# Design review: a nanobody against tomato ribonuclease LX

The nanobody covers a surface of intracellular ribonuclease LX (RNALX), from Solanum lycopersicum, where helices, strands and loops present a mixture of aromatic rings, histidines and charged side chains.

Target sequence: SQDFDFFYFVQQWPASYCDTRRSCCYPTTGKPDEDFSIHGLWPNYKDGKWPQNCDRESSLDESEFSDLISTMEKNWPSLACPSSDGLKFWSHEWLKHGTCSALNQHAYFQTALDFKTKSNLLQNLNNAGIKPRNGDYYGVESIKKAIEKGVGHTPFIECNVDSQGNHQLYQVYLCVDSSASKFIDCPIFPHGGKCGSKIEFPSFSTNDDHDEF

Starting nanobody sequence: DVQLVESGGGLVQPGGSLRLSCVASGFTFSSYAMGWVRQAPGKGLEWVSDISSGGSTGYADSVKGRFAISRDNAKNTLYLQMNRLKPEDTAVYYCAKEYDSSGWYYPDGFDIAGQGTQVTVSS

Co-folded model of the target and the binder:
Amino acid sequence: SQDFDFFYFVQQWPASYCDTRRSCCYPTTGKPDEDFSIHGLWPNYKDGKWPQNCDRESSLDESEFSDLISTMEKNWPSLACPSSDGLKFWSHEWLKHGTCSALNQHAYFQTALDFKTKSNLLQNLNNAGIKPRNGDYYGVESIKKAIEKGVGHTPFIECNVDSQGNHQLYQVYLCVDSSASKFIDCPIFPHGGKCGSKIEFPSFSTNDDHDEF
Amino acid sequence: DVQLVESGGGLVQPGGSLRLSCVASGFTFSSYAMGWVRQAPGKGLEWVSDISSGGSTGYADSVKGRFAISRDNAKNTLYLQMNRLKPEDTAVYYCAKEYDSSGWYYPDGFDIAGQGTQVTVSS
């Protein structure tokens, strides 16, 4: 906490990751659930700058978090090609961001898993009638309000563009205090990833058998 | 192994120009977005500019209109043309490559691998 001001806690929507022109690959554990997944927990400064790679010698050590691996496979999957387990993705997140967090590896991964549960994004959206459905559009402000009602803090919504050119819900950013204990109002929001006023929230479970099993 | 080798920095007076280069190897350069980040002494990393594999560009507000990013896929080289340089542009400049499994937004979407090139803007 002494070297940074807050964390971005970032979750991504797998369908929106996978339906772009780049496509994706499912992990070797299979197609992820239709739910938000963890992207990362990223130390940041309130002036928009960030630290990274704060300990180049702190390689990922699976024995430090072995009890979490099954949960991370479910909640922190890699969608990179070719299909693999999550270790390369988790190693990247640890080396780049986790080493700057003042947390050990177990605490770093456990904390992100706990914040995913606390944020409860999919349920908060569902409570407002916002459900993943191909062809339906939702107001970006309605998405923000639904999440804010459940979490108590305004999120940042990042959009991407599917292969058809449509803007869609991609990532949700929430802010966490530097001691990694609670959600806070974001001191600054990320730049980029702009959404239009209405965006898709695509389904993940019904349309694409590409790279299944 | 990914290698990014930055060059073209130096000492320049305010209002001057420099052109930075980054020679890439160890990956299919034309398939990835590339970018520039910088780090002033004692400060965190700051996004400067990026360019998609298809040539679409983005710039931080502090450099818009003064800096121009480009790429030459035949030479595996990324460029940053810096005009009307100011003392606040003083920093080590790093070339960054899009990370395979993430979006392309900083701080996560790009990785540095080189030692950077020093730009000093001073009278």

Numbering runs sequentially along each chain, without an antibody scheme. All structures and binding effects here are computed, and only experiments could confirm them. Each candidate is built from and compared with the best design so far.

## The CDR2 loop and the flanks of CDR3

The first candidate, S53→E with G109→A, comes out level with the start in the prediction and is not kept. Binder position 53 has no lasting contact in either form, and A109 loses the glycine's faint touch on target K96. Some packing on target A80, E158 and G193 also disappears, at no evident cost.

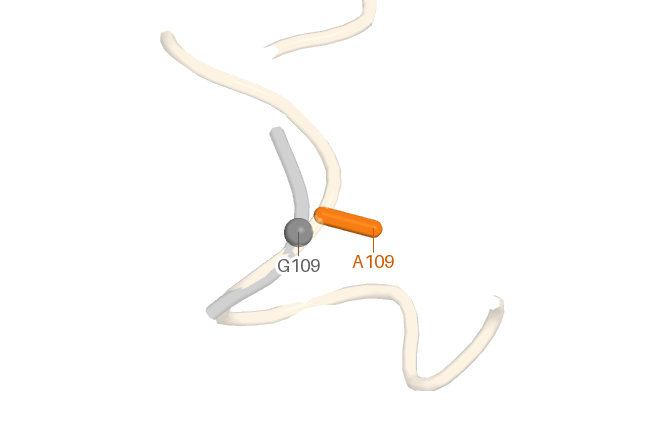
G109→A, with the old residue gray and the new one orange; target residues, blue in close-ups, are too distant to appear here. These views use one predicted model apiece and draw its polar contacts as dashes; the description keeps to bonds found in a majority of the models.

Pairing E98→G with G109→A is computed to be unfavorable. The binder loses the salt bridge from E98 to target R22, shifts its pose, and gives up Y99's packing on target H92. Since A109 is tolerated in the previous candidate, removal of the acid is the likelier cause.

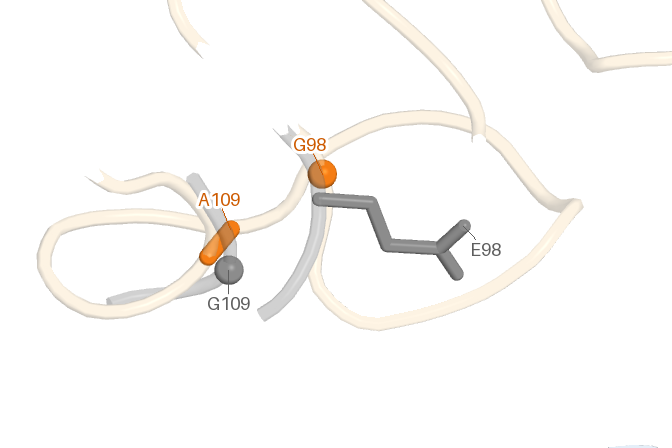
E98→G and G109→A, with the old binder laid onto the new pose.

S56→Y with G109→A makes no appreciable difference to the prediction. The new tyrosine finds no stable partner, and A109 only grazes target K96, as glycine does. The start remains the best design so far.

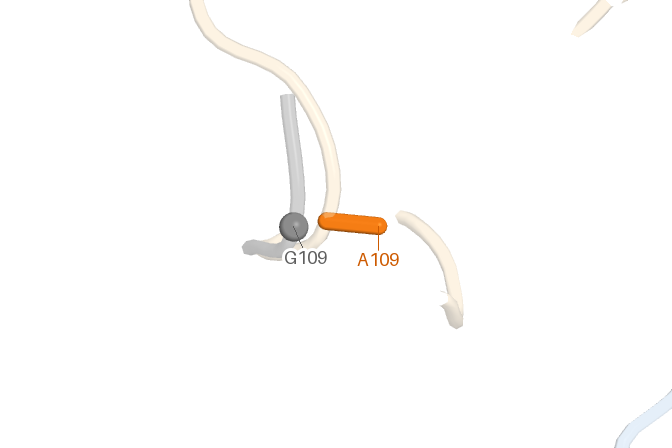
G109→A, with no target residue near enough to draw.

## The middle of CDR3

The candidate combining D100→Y, S101→G and G103→S comes out ahead in the prediction, and all three substitutions are carried forward. Binder D100 merely brushes target Y17 and R22. Y100 instead nestles against target Q12, Y17, H39, A80 and F89, hydrogen bonding to Q12 and the backbone of L79. Tyrosine suits such a pocket, offering a ring to the aromatic walls and a hydroxyl to the polar groups.

Binder G101 loses the backbone hydrogen bond that serine makes to target Y17, while binder S103 just reaches target E158. Filling the pocket is the most plausible source of the gain, although Y100 is not tested alone.

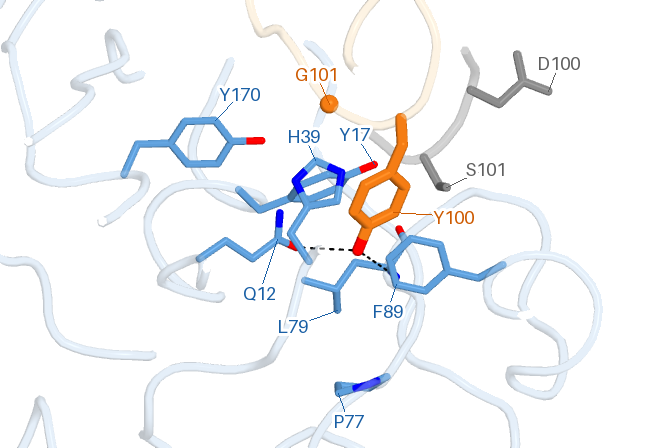
D100→Y and S101→G among target Q12, Y17, H39, P77, L79, F89 and Y170.

With Y105→W and Y106→T, the computed result is about even, so neither is adopted. W105 keeps the tyrosine's contacts with target H191, G192 and G193 and adds E158, while T106 rests against target W42 and Y173. Losses elsewhere, including binder V37's contact with target W50, may offset these additions.

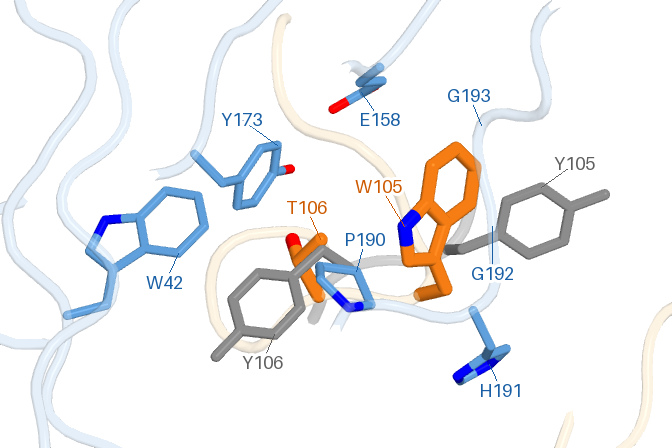
Y105→W and Y106→T beside target W42, E158, Y173 and P190 through G193.

G101→S with Y105→W comes out behind in the prediction and is dropped. S101 turns glancing contacts into packing on target Y17 and hydrogen bonds with R22 and Y170. W105 leaves the target's H191 to G193 stretch for W42, Y173 and P190, and hydrogen bonds to E158 and Y173. Meanwhile, binder D108 loses its hydrogen bond to target H39. The rearrangement may cost more than the new bonds return, but neither substitution can be singled out.

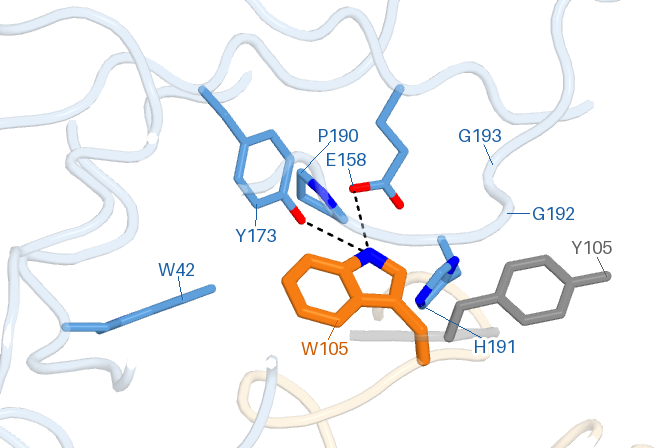
Y105→W with target W42, E158, Y173 and P190 through G193.

Together, D50→Y, W104→Y and Y105→W are computed to be favorable, giving a new best design so far. Binder positions 50 and 104 have no persistent target contact before or after. W105 lies on target H191, G192 and G193, just as tyrosine does. Glycines leave backbone exposed for a flat ring to cover, but these unchanged contacts do not explain the gain, and W105 brings no improvement in its earlier combinations.

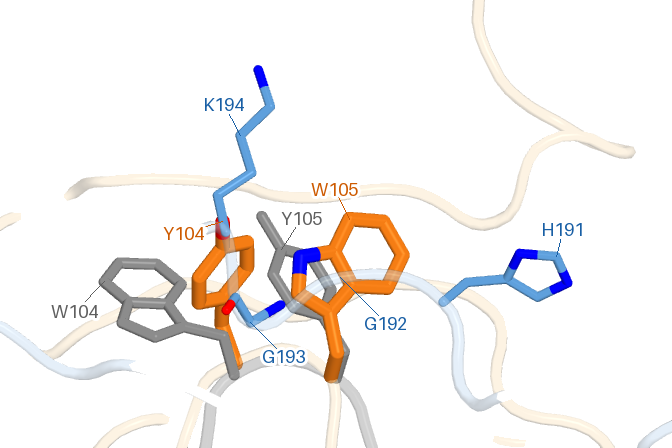
Y105→W and W104→Y near target H191, G192, G193 and K194.

## The histidine site and the periphery

On its own, D108→K is computed to be unfavorable, so the aspartate stays. Binder D108 hydrogen bonds to target H39 and H97, despite sitting near the like charge of target E93. Lysine removes that repulsion, packs against target W42, W50 and H97 and bonds to N44, but forfeits both histidine hydrogen bonds. Those bonds appear to matter more than relief from the neighboring acid.

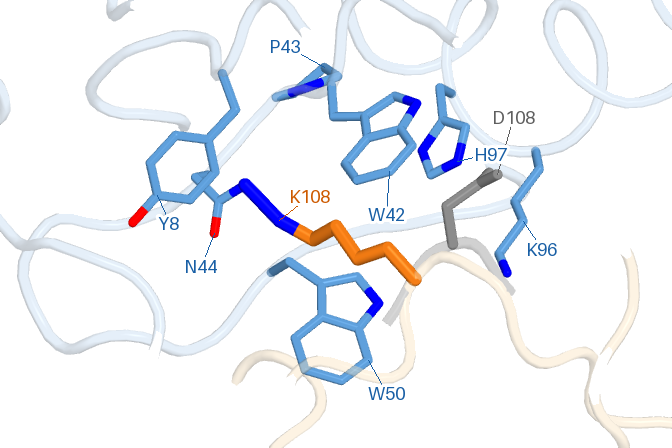
D108→K amid target Y8, W42, P43, N44, W50, K96 and H97.

The single substitution S31→E leaves the prediction essentially unchanged and is set aside. Binder S31 has no stable contact in this design, and glutamate only skims target R22 without forming a salt bridge.

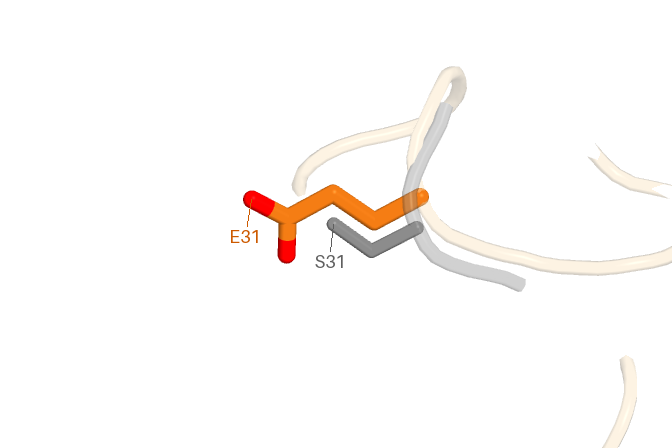
S31→E, with no target residue close enough to show.

Combining S31→E, K64→E and G109→A comes out slightly ahead in the prediction, and this becomes the best design so far. None of these positions holds a target contact before or after. Nearby, binder P107 gains packing on target W42, and binder D108 exchanges its backbone hydrogen bond to target K96 for a salt bridge. A small loop adjustment or the added negative charge could be responsible, but the contributions cannot be separated.

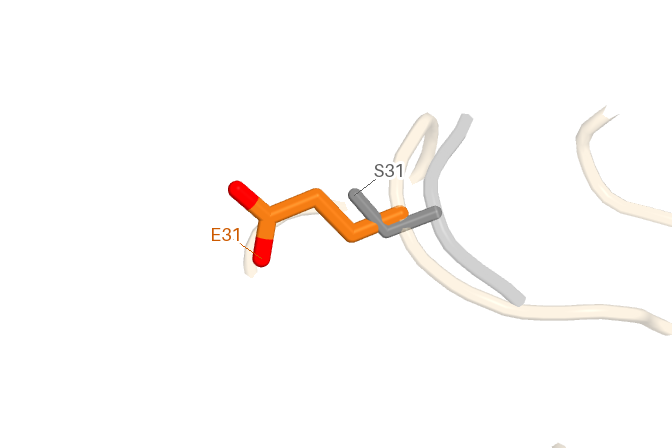
S31→E in close-up, with no target residue in drawing range.

## CDR3 along the target's strands

G101→D, S103→G and Y106→T together are computed to be roughly neutral and are not retained. D101 presses against target R22, which glycine only brushes, and T106 gains contact with target Y173. In return, the binder loses S103's hydrogen bond to target E158, D108's salt bridge to target K96 and some of Y100's pocket contacts. The changes may simply cancel.

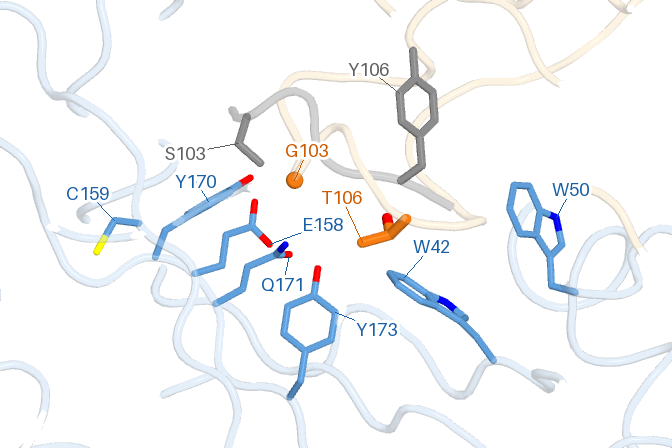
Y106→T and S103→G with target residues including W42, W50, E158, Y170 and Y173.

The candidate carrying S103→G, Y106→T and A109→S ties in the prediction, leaving the best design so far in place. T106 lightly touches target W42, E158 and Y173, and binder position 109 stays out of contact. The hydrogen bond to target E158 again disappears without penalty, suggesting that it is dispensable.

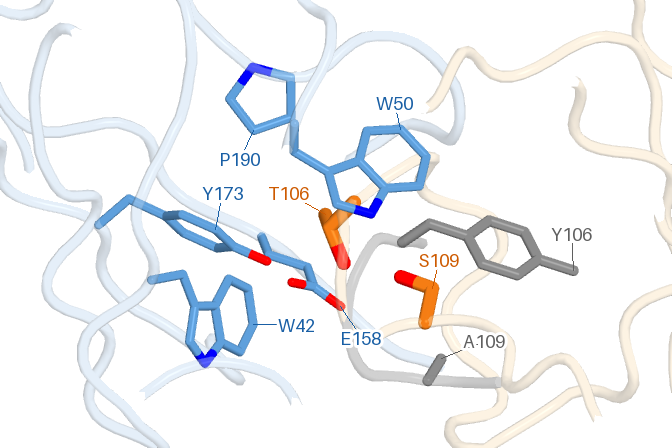
Y106→T and A109→S with target W42, W50, E158, Y173 and P190.

S102→I with D108→W comes out behind in the prediction and is discarded. Binder position 102 makes only marginal contacts either way. W108 packs against target Y8, W42, H97 and Y173, but loses the aspartate's hydrogen bonds to H39 and H97 and its salt bridge to K96. As with lysine, packing seems a poor replacement for these polar bonds, though I102 may share the responsibility.

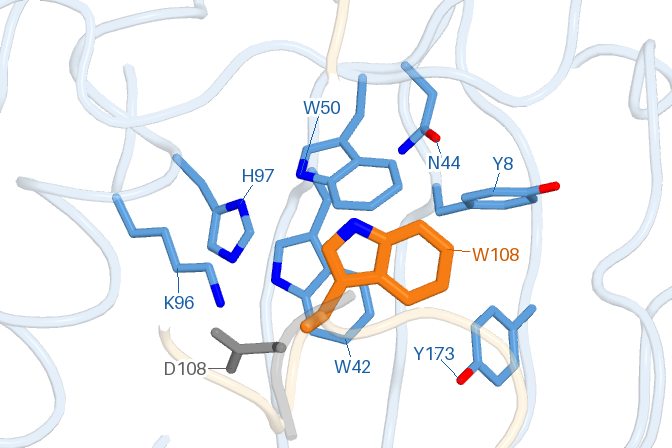
D108→W among target Y8, W42, N44, W50, K96, H97 and Y173.

For G101→S, S103→G and Y106→T, the prediction holds steady, and the set is not kept. S101 remains peripheral, G103 trades the serine's bond to target E158 for a backbone hydrogen bond with target G193, and T106 meets target Y173. Binder Y104 gains packing while Y100 loses its contacts with target Y17, L79 and A80, perhaps another balanced exchange.

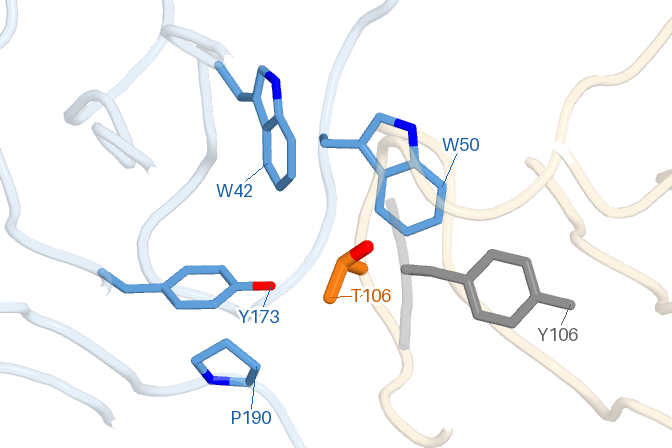
Y106→T beside target W42, W50, Y173 and P190.

## The whole interface

The best design overall carries S31→E, D50→Y, K64→E, D100→Y, S101→G, G103→S, W104→Y, Y105→W and G109→A. It comes out far ahead of the start in the prediction, with a confidently modelled interface.

Final nanobody sequence: DVQLVESGGGLVQPGGSLRLSCVASGFTFSEYAMGWVRQAPGKGLEWVSYISSGGSTGYADSVEGRFAISRDNAKNTLYLQMNRLKPEDTAVYYCAKEYYGSSYWYPDAFDIAGQGTQVTVSS

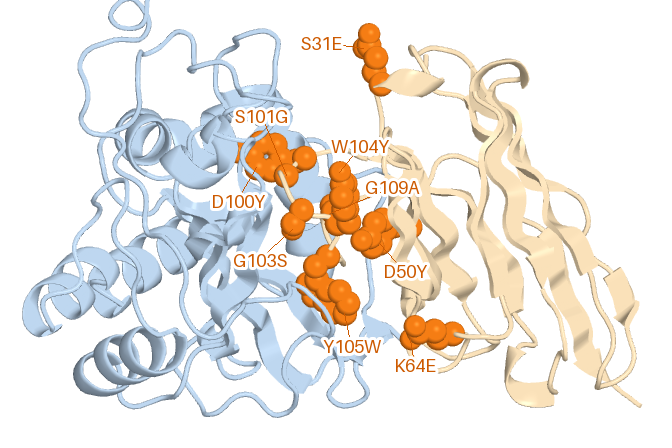
The final complex, with the target pale blue, the binder pale orange and side chains that differ from the start as orange spheres.

The predictions favor a binder with tyrosine at 100, filling the target pocket around Q12, Y17 and F89, and a flat aromatic side chain at 105 over target H191 and G192. They also favor precisely placed acids: binder E98 facing target R22, and binder D108 engaging target H39, H97 and K96. Other modelled supports are never varied. Binder V37, L45 and W47 surround target W50, binder Y99 and D111 meet target H92, and D111 also pairs with target K96.

Small side chains at binder 101, 103 and 109, and threonine at 106, are generally tolerated. The predictions argue against stripping the acid from 98 or placing lysine or tryptophan at 108, where added packing comes at the expense of the histidine hydrogen bonds.